# Stepwise Design of a Minibinder against a Winged Helix-Turn-Helix Regulator

The target was a winged helix-turn-helix transcriptional regulator from Hyphomicrobiales, a member of a large family of DNA-binding proteins. All structures and binding effects described here were computed, not measured.

Target sequence: MIPNDIFKALADPTRRAIFEKLASGSMNAVTLRQGMEISQPAMSQHLSVLRNAKLVREERQGRFVNYEVDPEGLALIAEWLAKYRAYWPARIDALKSLLRDMDQ

The starting design was a 73-residue minibinder built from four helices.

Starting binder sequence: SKVKRFIRALKKDAEEHGDIELAEFFDELITKVAEEYSSVEDMKDSVKTLLSVLAKNDPEGKSFFEELLEYLQ

Predicted structure:
Amino acid sequence: MIPNDIFKALADPTRRAIFEKLASGSMNAVTLRQGMEISQPAMSQHLSVLRNAKLVREERQGRFVNYEVDPEGLALIAEWLAKYRAYWPARIDALKSLLRDMDQ
Amino acid sequence: SKVKRFIRALKKDAEEHGDIELAEFFDELITKVAEEYSSVEDMKDSVKTLLSVLAKNDPEGKSFFEELLEYLQ
Repeated sequence: MIPNDIFKALADPTRRAIFEKLASGSMNAVTLRQGMEISQPAMSQHLSVLRNAKLVREERQGRFVNYEVDPEGLALIAEWLAKYRAYWPARIDALKSLLRDMDQ
Repeated sequence: SKVKRFIRALKKDAEEHGDIELAEFFDELITKVAEEYSSVEDMKDSVKTLLSVLAKNDPEGKSFFEELLEYLQ
């Protein structure tokens, strides 16, 4: 069973951007905010949401906190997706066509 | 919602091809995403983000996740 709040946590474009940045390497919140137009309290709140969904975790380095993707949460998601590996490729293509045909 | 209709169409296609396990997966997916997204594009962006991060951080699953990403293009 995957963590309950994964899709809730990733429904926000800013949280998606944060998660993607951390996939390239751990970093502290100050570094993470570079290039993003959000306040430090907003960043802290986004990181809390991602942490509670098990998408990121804190890594202590002395007095400072770094953030990184959470390998336990990622493993649960990977296992969930892999369970259905044989069924995925052909069905996704078919449904892209169906969705284009389904108007509003 | 459009997201719910999208996933239901995936389920129906799986059922028509006899892929009962995949149909069950889409039922589970509906419960996790139907209330969180108002557009299919926003859901696709979240799925793309998740797959991209998995591909970078799970070497055993990398080729599988990259294959799924190609299909979402």

In the predicted complex, the binder lay across two connected parts of the target. Its helices 2 and 3 covered the target's N-terminal region, where V33 and L50 packed on F7 and T49 met R16 and E20. Helices 1, 2 and 4 lined the long C-terminal helical region: F25, F26 and F64 packed around W80, L81 and W88, while D13 formed a salt bridge with R91 and F6 reached L99. The surface was thus largely nonpolar and aromatic, with charged residues at its edges. Each step below altered the best design so far, called the incumbent.

Step 1. The mutation was Y71->K, in helix 4 of the binder, where Y71 packed on the target's I92. The change was predicted to bind better than the starting design, and K71 was carried forward in the new incumbent. K71 packed on P89 and I92, formed a salt bridge with D93, and made a backbone H-bond to K96. The likely reason is charge: a lysine can pair with D93, which a tyrosine cannot.

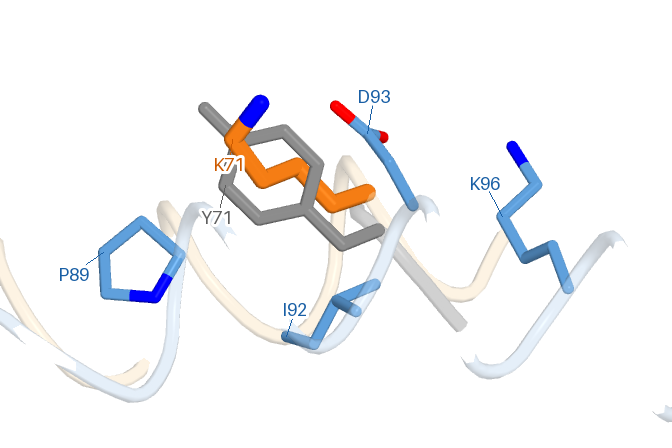
Y71->K beside target residues P89, I92, D93 and K96, with the old side chain in gray, the new one in orange and the target in blue. In every panel, a dashed line is a polar contact in that particular model; a bond that most other predictions lack is treated as absent in the text.

Step 2. L10->M + Q73->N paired a helix 1 residue that packed on L95 with a residue near the C-terminus that made only slight contact with K96. Predicted affinity was essentially unchanged, and the incumbent was kept. M10 still packed on L95, and N73 gained a backbone H-bond to K96, while H17 lost Y87 and E36 lost K8. Methionine is also nonpolar and similar in size to leucine, which probably explains why so little changed at L95.

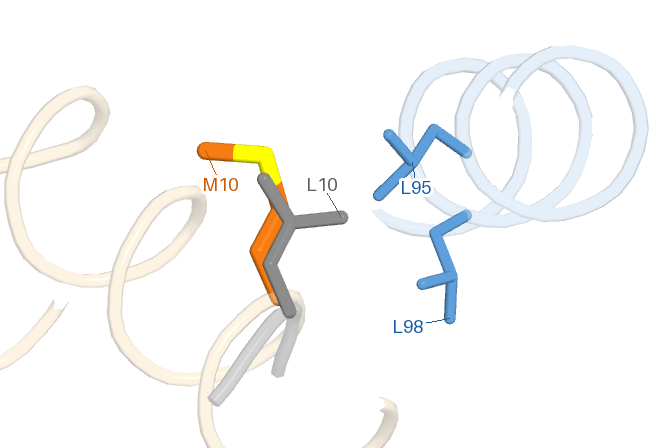
L10->M beside target residues L95 and L98.

Step 3. E28->S + Q73->N replaced a helix 2 glutamate that hydrogen-bonded to N4, along with the same peripheral glutamine near K96. Again, the computed effect was close to neutral, and neither mutation was retained. S28 only grazed N4, F25 lost its contact with I2 and D45 its contact with R16, but N73 made a backbone H-bond to K96. The shorter serine probably reached N4 less well, at little apparent cost.

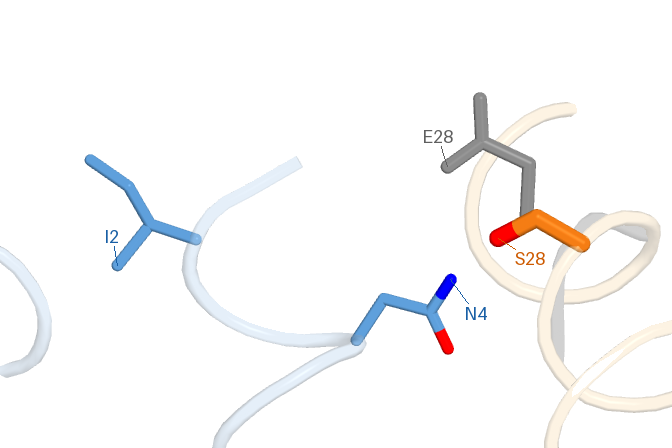
E28->S beside target residues I2 and N4.

Step 4. Four mutations were combined: E21->D + L22->Y + V53->L + F65->W. E21 formed a salt bridge with K83; L22 packed among W80, Y84, Y87 and W88; V53 packed on F19, A23 and L74; and F65 packed on A78 and L81. Together they were computed to be strongly unfavorable, so the incumbent stood. D21 kept the salt bridge and Y22 added hydrogen bonds, but L53 lost L74, and T49, F64 and L72 each lost a contact. Added bulk at packed positions may have disturbed the fit, though no single mutation can be blamed.

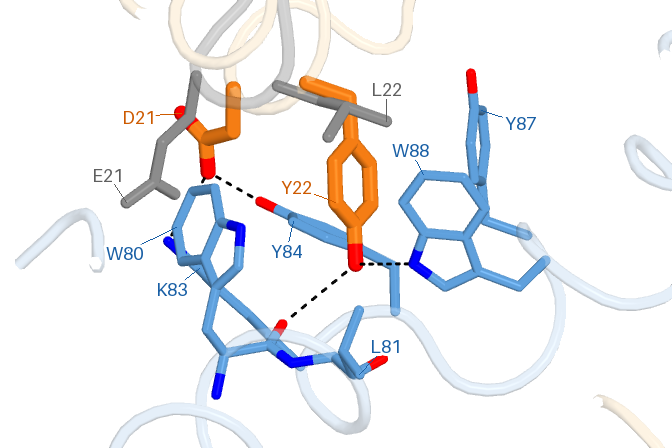
L22->Y and E21->D beside target residues W80, L81, K83, Y84, Y87 and W88.

Step 5. E21->Y + F64->Y changed the helix 2 glutamate paired with K83 and a helix 4 phenylalanine that packed on L81, R85 and P89. The pair was expected to reduce affinity greatly, and the incumbent remained in place. Y21 packed on Y87 but gave up the charge pairing with K83; Y64 hydrogen-bonded to the backbone of L81 yet no longer packed on P89. The loss of a negative charge facing K83 probably contributed, although the two effects cannot be separated.

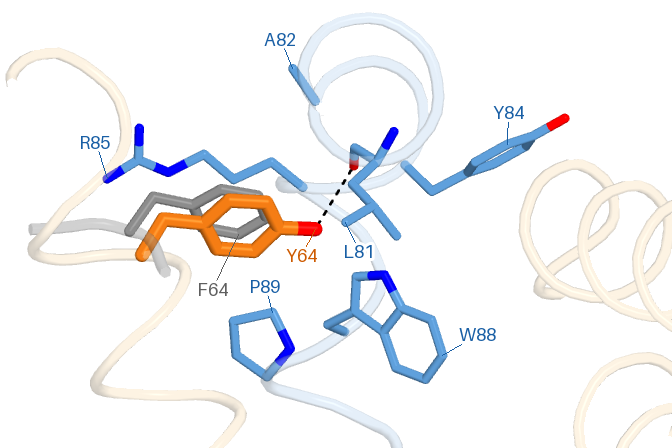
F64->Y beside target residues L81, A82, Y84, R85, W88 and P89.

Step 6. F64->N tested the same helix 4 position alone, again replacing a phenylalanine packed on L81, R85 and P89. The predicted effect was negative and large; F64 was retained. N64 made only marginal contact with R85, and contacts elsewhere were lost too, including the K71 salt bridge with D93. A small polar side chain is a poor substitute for an aromatic ring on this largely nonpolar patch, which is the likeliest explanation.

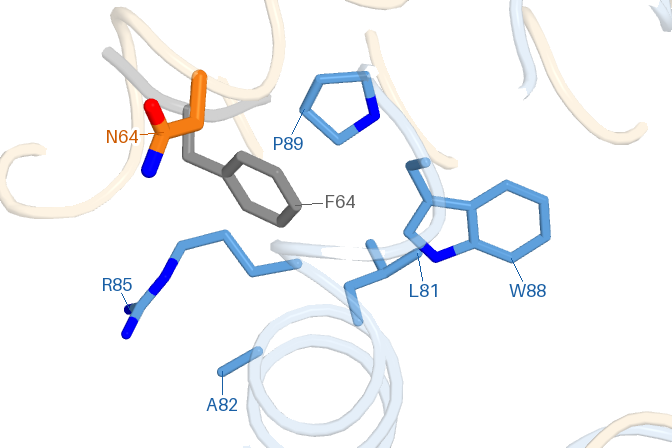
F64->N beside target residues L81, A82, R85, W88 and P89.

Step 7. K2->F + S46->N + L68->Q + L72->I touched three helices. K2 packed on M102 and hydrogen-bonded to its backbone, S46 packed on L10, L68 packed on W88, P89 and I92, and L72 packed on I92. This combination was predicted to bind far worse, and none of it was carried forward. The model did not settle on a reliable placement, so the new contacts cannot be read. Placing a polar glutamine where L68 met W88 and P89 may have hurt, but the other three changes leave this uncertain.

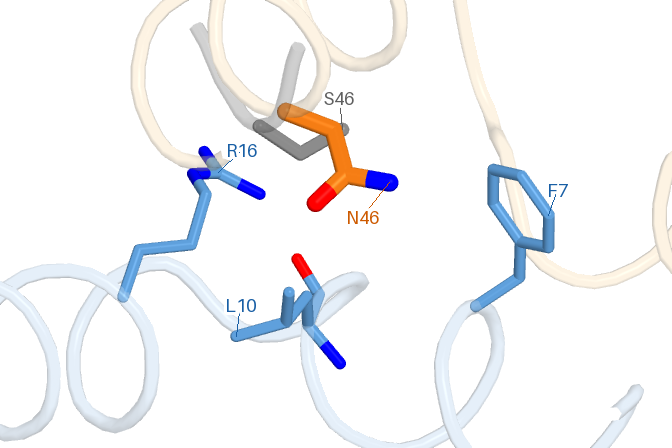
S46->N beside target residues F7, L10 and R16.

Step 8. F6->L + Y37->E + L50->R + V53->L altered four contact residues. F6 packed on L95, L98, L99 and M102; Y37 packed on F7 and A11 and hydrogen-bonded to the backbone of F7; L50 packed on I6, L10 and I77; and V53 packed on F19, A23 and L74. Predicted affinity decreased sharply, leaving the incumbent unchanged. No trustworthy pose was obtained. Charged side chains at positions 37 and 50 would be expected to sit badly against nonpolar neighbors, though the individual contributions are unknown.

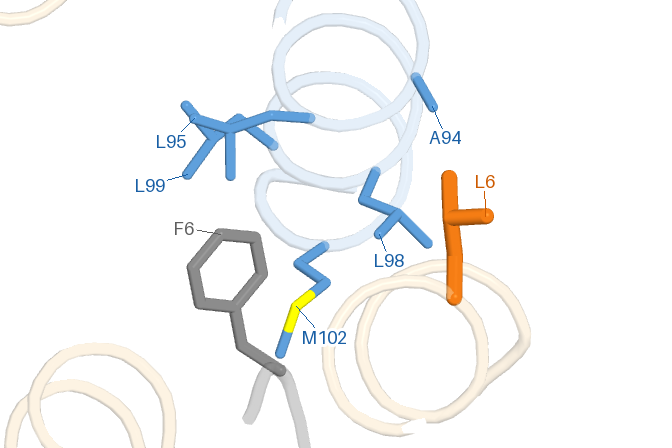
F6->L, with the variant laid onto the earlier design's pose, beside target residues A94, L95, L98, L99 and M102.

Step 9. D45->T replaced a helix 3 aspartate that packed on R16. The change was computed to be neutral, or nearly so, and D45 stayed. T45 also packed on R16. Because D45 had shown packing rather than a salt bridge with R16, little specific charge pairing was probably lost.

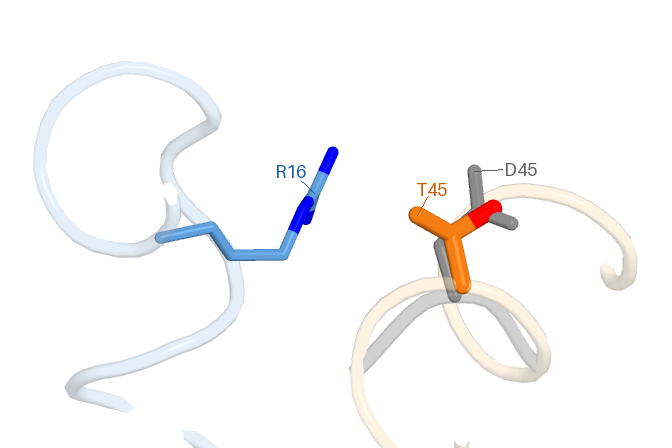
D45->T beside target residue R16.

Step 10. E36->R + L54->E changed a helix 2 glutamate that packed on K8 and a helix 3 leucine that packed on L74 and I77. The two together were expected to reduce affinity by a wide margin, and the incumbent was kept. The predicted complex was too uncertain to reveal new contacts. Both substitutions look mismatched on chemical grounds, with an arginine placed near the like-charged K8 and a glutamate facing nonpolar L74 and I77, but their shares cannot be divided.

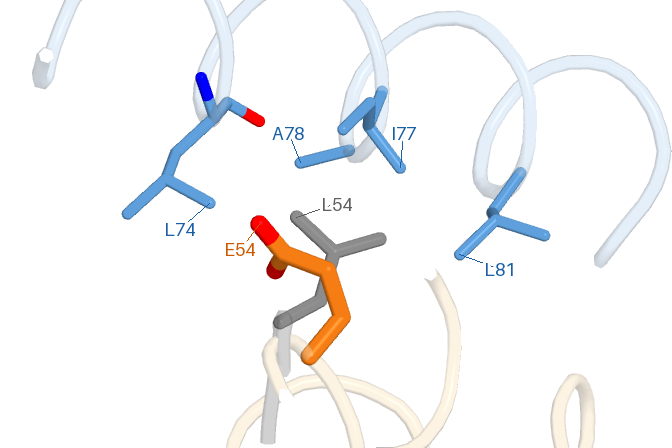
L54->E beside target residues L74, I77, A78 and L81.

Step 11. N57->I placed a nonpolar side chain in helix 3 where N57 had packed on L74. Predicted affinity barely moved, and N57 was retained. I57 also packed on L74, and V53 gained E20 but lost L74, while L50 lost I6 and E36 lost K8. Isoleucine suits the nonpolar L74, but the contacts lost nearby may have canceled any benefit.

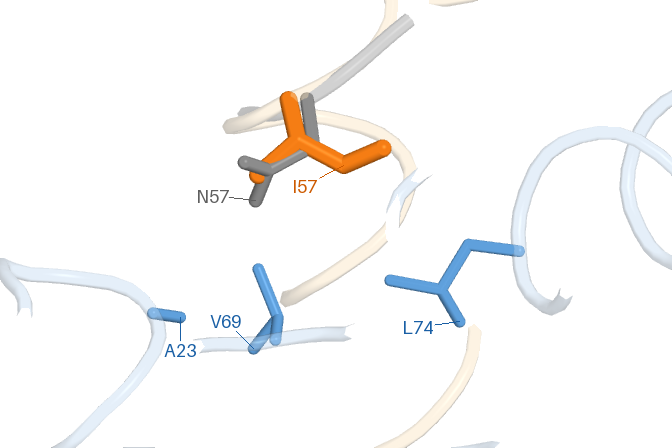
N57->I beside target residues A23, V69 and L74.

Step 12. L22->A + E28->T + V40->Y + K71->I combined four mutations. L22 packed on W80, Y84, Y87 and W88; E28 hydrogen-bonded to N4; V40 packed on L99; and K71 held its salt bridge with D93 while packing on P89 and I92. The set was predicted to bind much worse, so K71 and the other incumbent residues remained. A22 kept only Y84, T28 and Y40 had no lasting target contact, and I71 packed on I92 and K96. Lost packing at position 22 and lost charge at position 71 are both plausible causes, and neither was isolated.

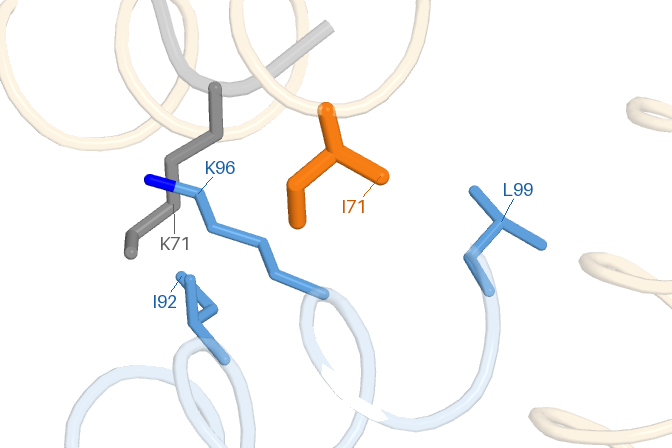
K71->I, with the old binder laid onto the new pose, beside target residues I92, K96 and L99.

Step 13. F26->Y added a hydroxyl group to a helix 2 phenylalanine that packed on W88. For so small a change, the predicted effect was strongly negative, and F26 was kept. Y26 had no stable contact with the target, D13 and H17 lost Y87, and E21 lost its salt bridge with K83, although D19 gained one with R91. The added polarity probably suited this nonpolar position poorly.

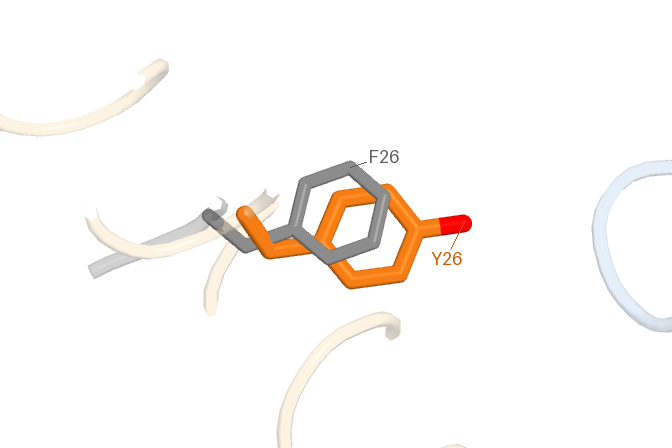
F26->Y, with the old binder laid onto the new pose and no target residue close enough to be drawn.

Step 14. F6->I + L29->A + V53->I + F65->I modified four nonpolar residues. F6 packed on L95, L98, L99 and M102; L29 on N4 and F7; V53 on F19, A23 and L74; and F65 on A78 and L81. Computed binding fell far below that of the incumbent, which was left as it was. I6 kept only L98 and M102, A29 hardly reached the target, and I65 lost A78, whereas I53 kept its contacts and added E20. Reduced side-chain size at positions 6, 29 and 65 probably weakened the packing, with no way to rank the three.

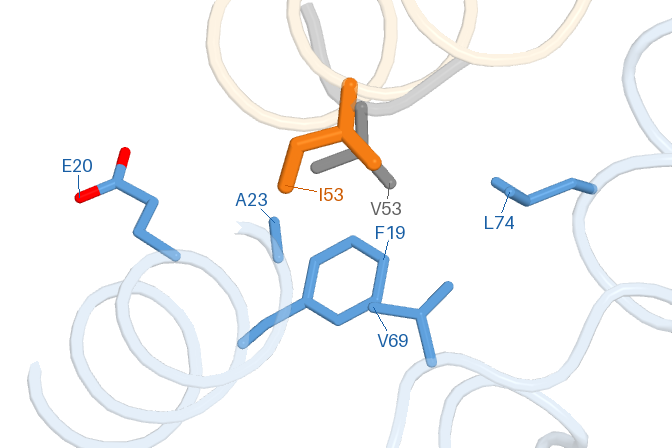
V53->I beside target residues F19, E20, A23, V69 and L74.

Step 15. A14->E + H17->F + L22->N + D42->G mixed changes in charge and polarity. A14 lay at the edge of Y87, H17 packed on Y87, L22 packed on W80, Y84, Y87 and W88, and D42 formed a salt bridge with R16. The combination was computed to be highly unfavorable and was not adopted. E14 did gain a salt bridge with R91, and F17 packed on R91, but N22 kept only Y84 and G42 lost its pairing with R16. One new salt bridge apparently did not offset these losses.

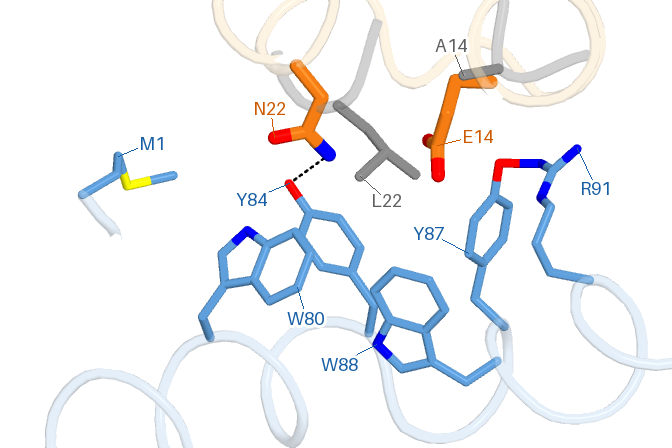
L22->N and A14->E beside target residues M1, W80, Y84, Y87, W88 and R91.

Step 16. E28->S + K32->N returned to helix 2, where E28 hydrogen-bonded to N4 and K32 lay close to K8 with little contact. This pair was expected to enhance affinity, and both S28 and N32 entered the new incumbent alongside K71. S28 hydrogen-bonded to N4, and N32 lightly touched N4 and K8, even as F6, H17 and E36 each lost a contact. The contacts do not clearly account for the gain; removing a positive charge near K8 is one possible reason.

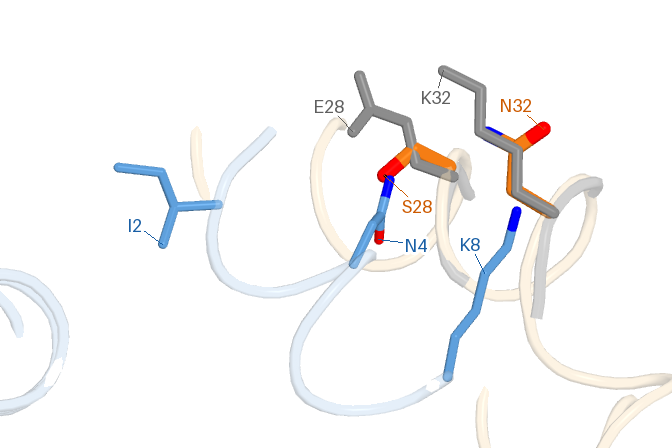
E28->S and K32->N beside target residues I2, N4 and K8.

Step 17. A9->I + F26->L enlarged a helix 1 alanine that lay near L95 and L98 and replaced the phenylalanine that packed on W88. The predicted outcome was about level with the incumbent, which therefore stayed. I9 packed on L98 and M102, while L26 had no persistent target contact. New nonpolar packing by I9 may have balanced the loss at W88; leucine also avoided the polar hydroxyl introduced by F26->Y.

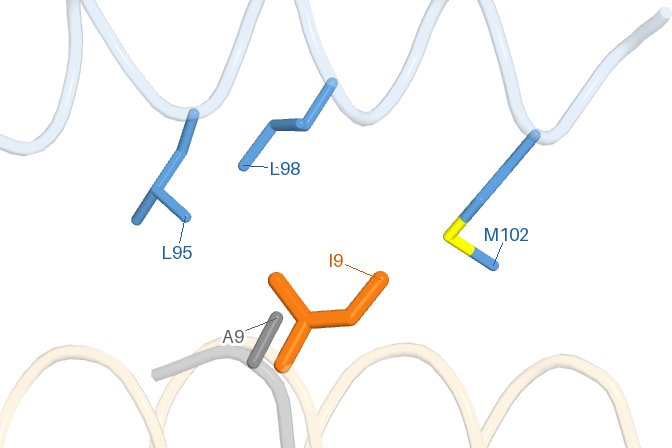
A9->I beside target residues L95, L98 and M102.

Step 18. D19->E + L50->I + F65->Y + E67->L changed a loop residue that packed on Y84, a helix 3 leucine on L10 and I77, a helix 4 phenylalanine on A78 and L81, and a helix 4 glutamate on P89. Predicted affinity increased, and all four mutations were carried forward. E19 packed on Y84 and Y87, I50 added F7, Y65 kept L81 but not A78, and L67 packed on P89. A nonpolar leucine suits P89 better than a glutamate does, which may have helped, but the gain belongs to the group.

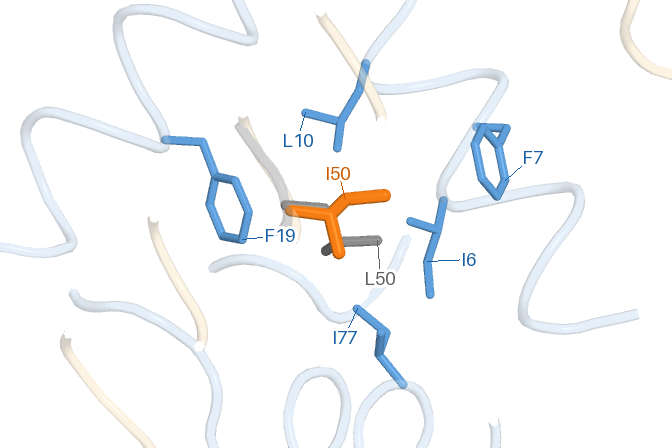
L50->I beside target residues I6, F7, L10, F19 and I77.

The design from step 18 was the overall best, and was predicted to bind far better than the start. It carried D19->E, E28->S, K32->N, L50->I, F65->Y, E67->L and Y71->K.

Final binder sequence: SKVKRFIRALKKDAEEHGEIELAEFFDSLITNVAEEYSSVEDMKDSVKTILSVLAKNDPEGKSFYELLLEKLQ

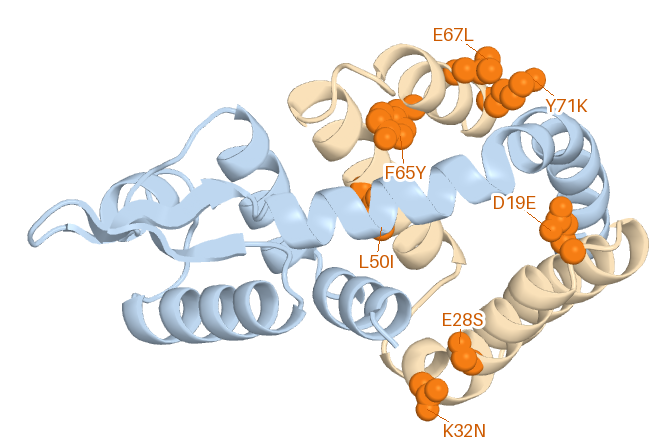
The whole final complex, with the target in pale blue, the binder in pale orange and the side chains that differ from the start shown as orange spheres.

Overall, the predictions favored a binder that presents nonpolar side chains to the target's two connected patches and places charge only where it has a partner. On the C-terminal patch, F64 was the clearest requirement: asparagine alone was strongly unfavorable there, and tyrosine failed within a pair. Position 26, near W88, appeared to need a nonpolar side chain, since tyrosine alone failed while leucine, tested with A9->I, was tolerated. L22 and F6 are best kept, although their replacements failed only in combinations. Position 65 accepted tyrosine in a successful group, whereas tryptophan and isoleucine appeared in failed ones.

On the N-terminal patch, the predictions favored isoleucine or leucine at position 50, leucine at 54 and valine at 53, facing F7, L10, I77, L74 and F19. Charged replacements at 50 and 54 occurred only in failed combinations, so their individual costs remain uncertain. Positions 45 and 57 were more forgiving.

For charge, lysine at position 71, near D93, had the firmest support because it was tested alone. Glutamate at position 21, facing K83, and aspartate at position 42, facing R16, are sensible to keep, with less certainty. The main things to avoid are polar substitutions on the aromatic patch, unpaired charge against nonpolar residues, and positive charge near K8.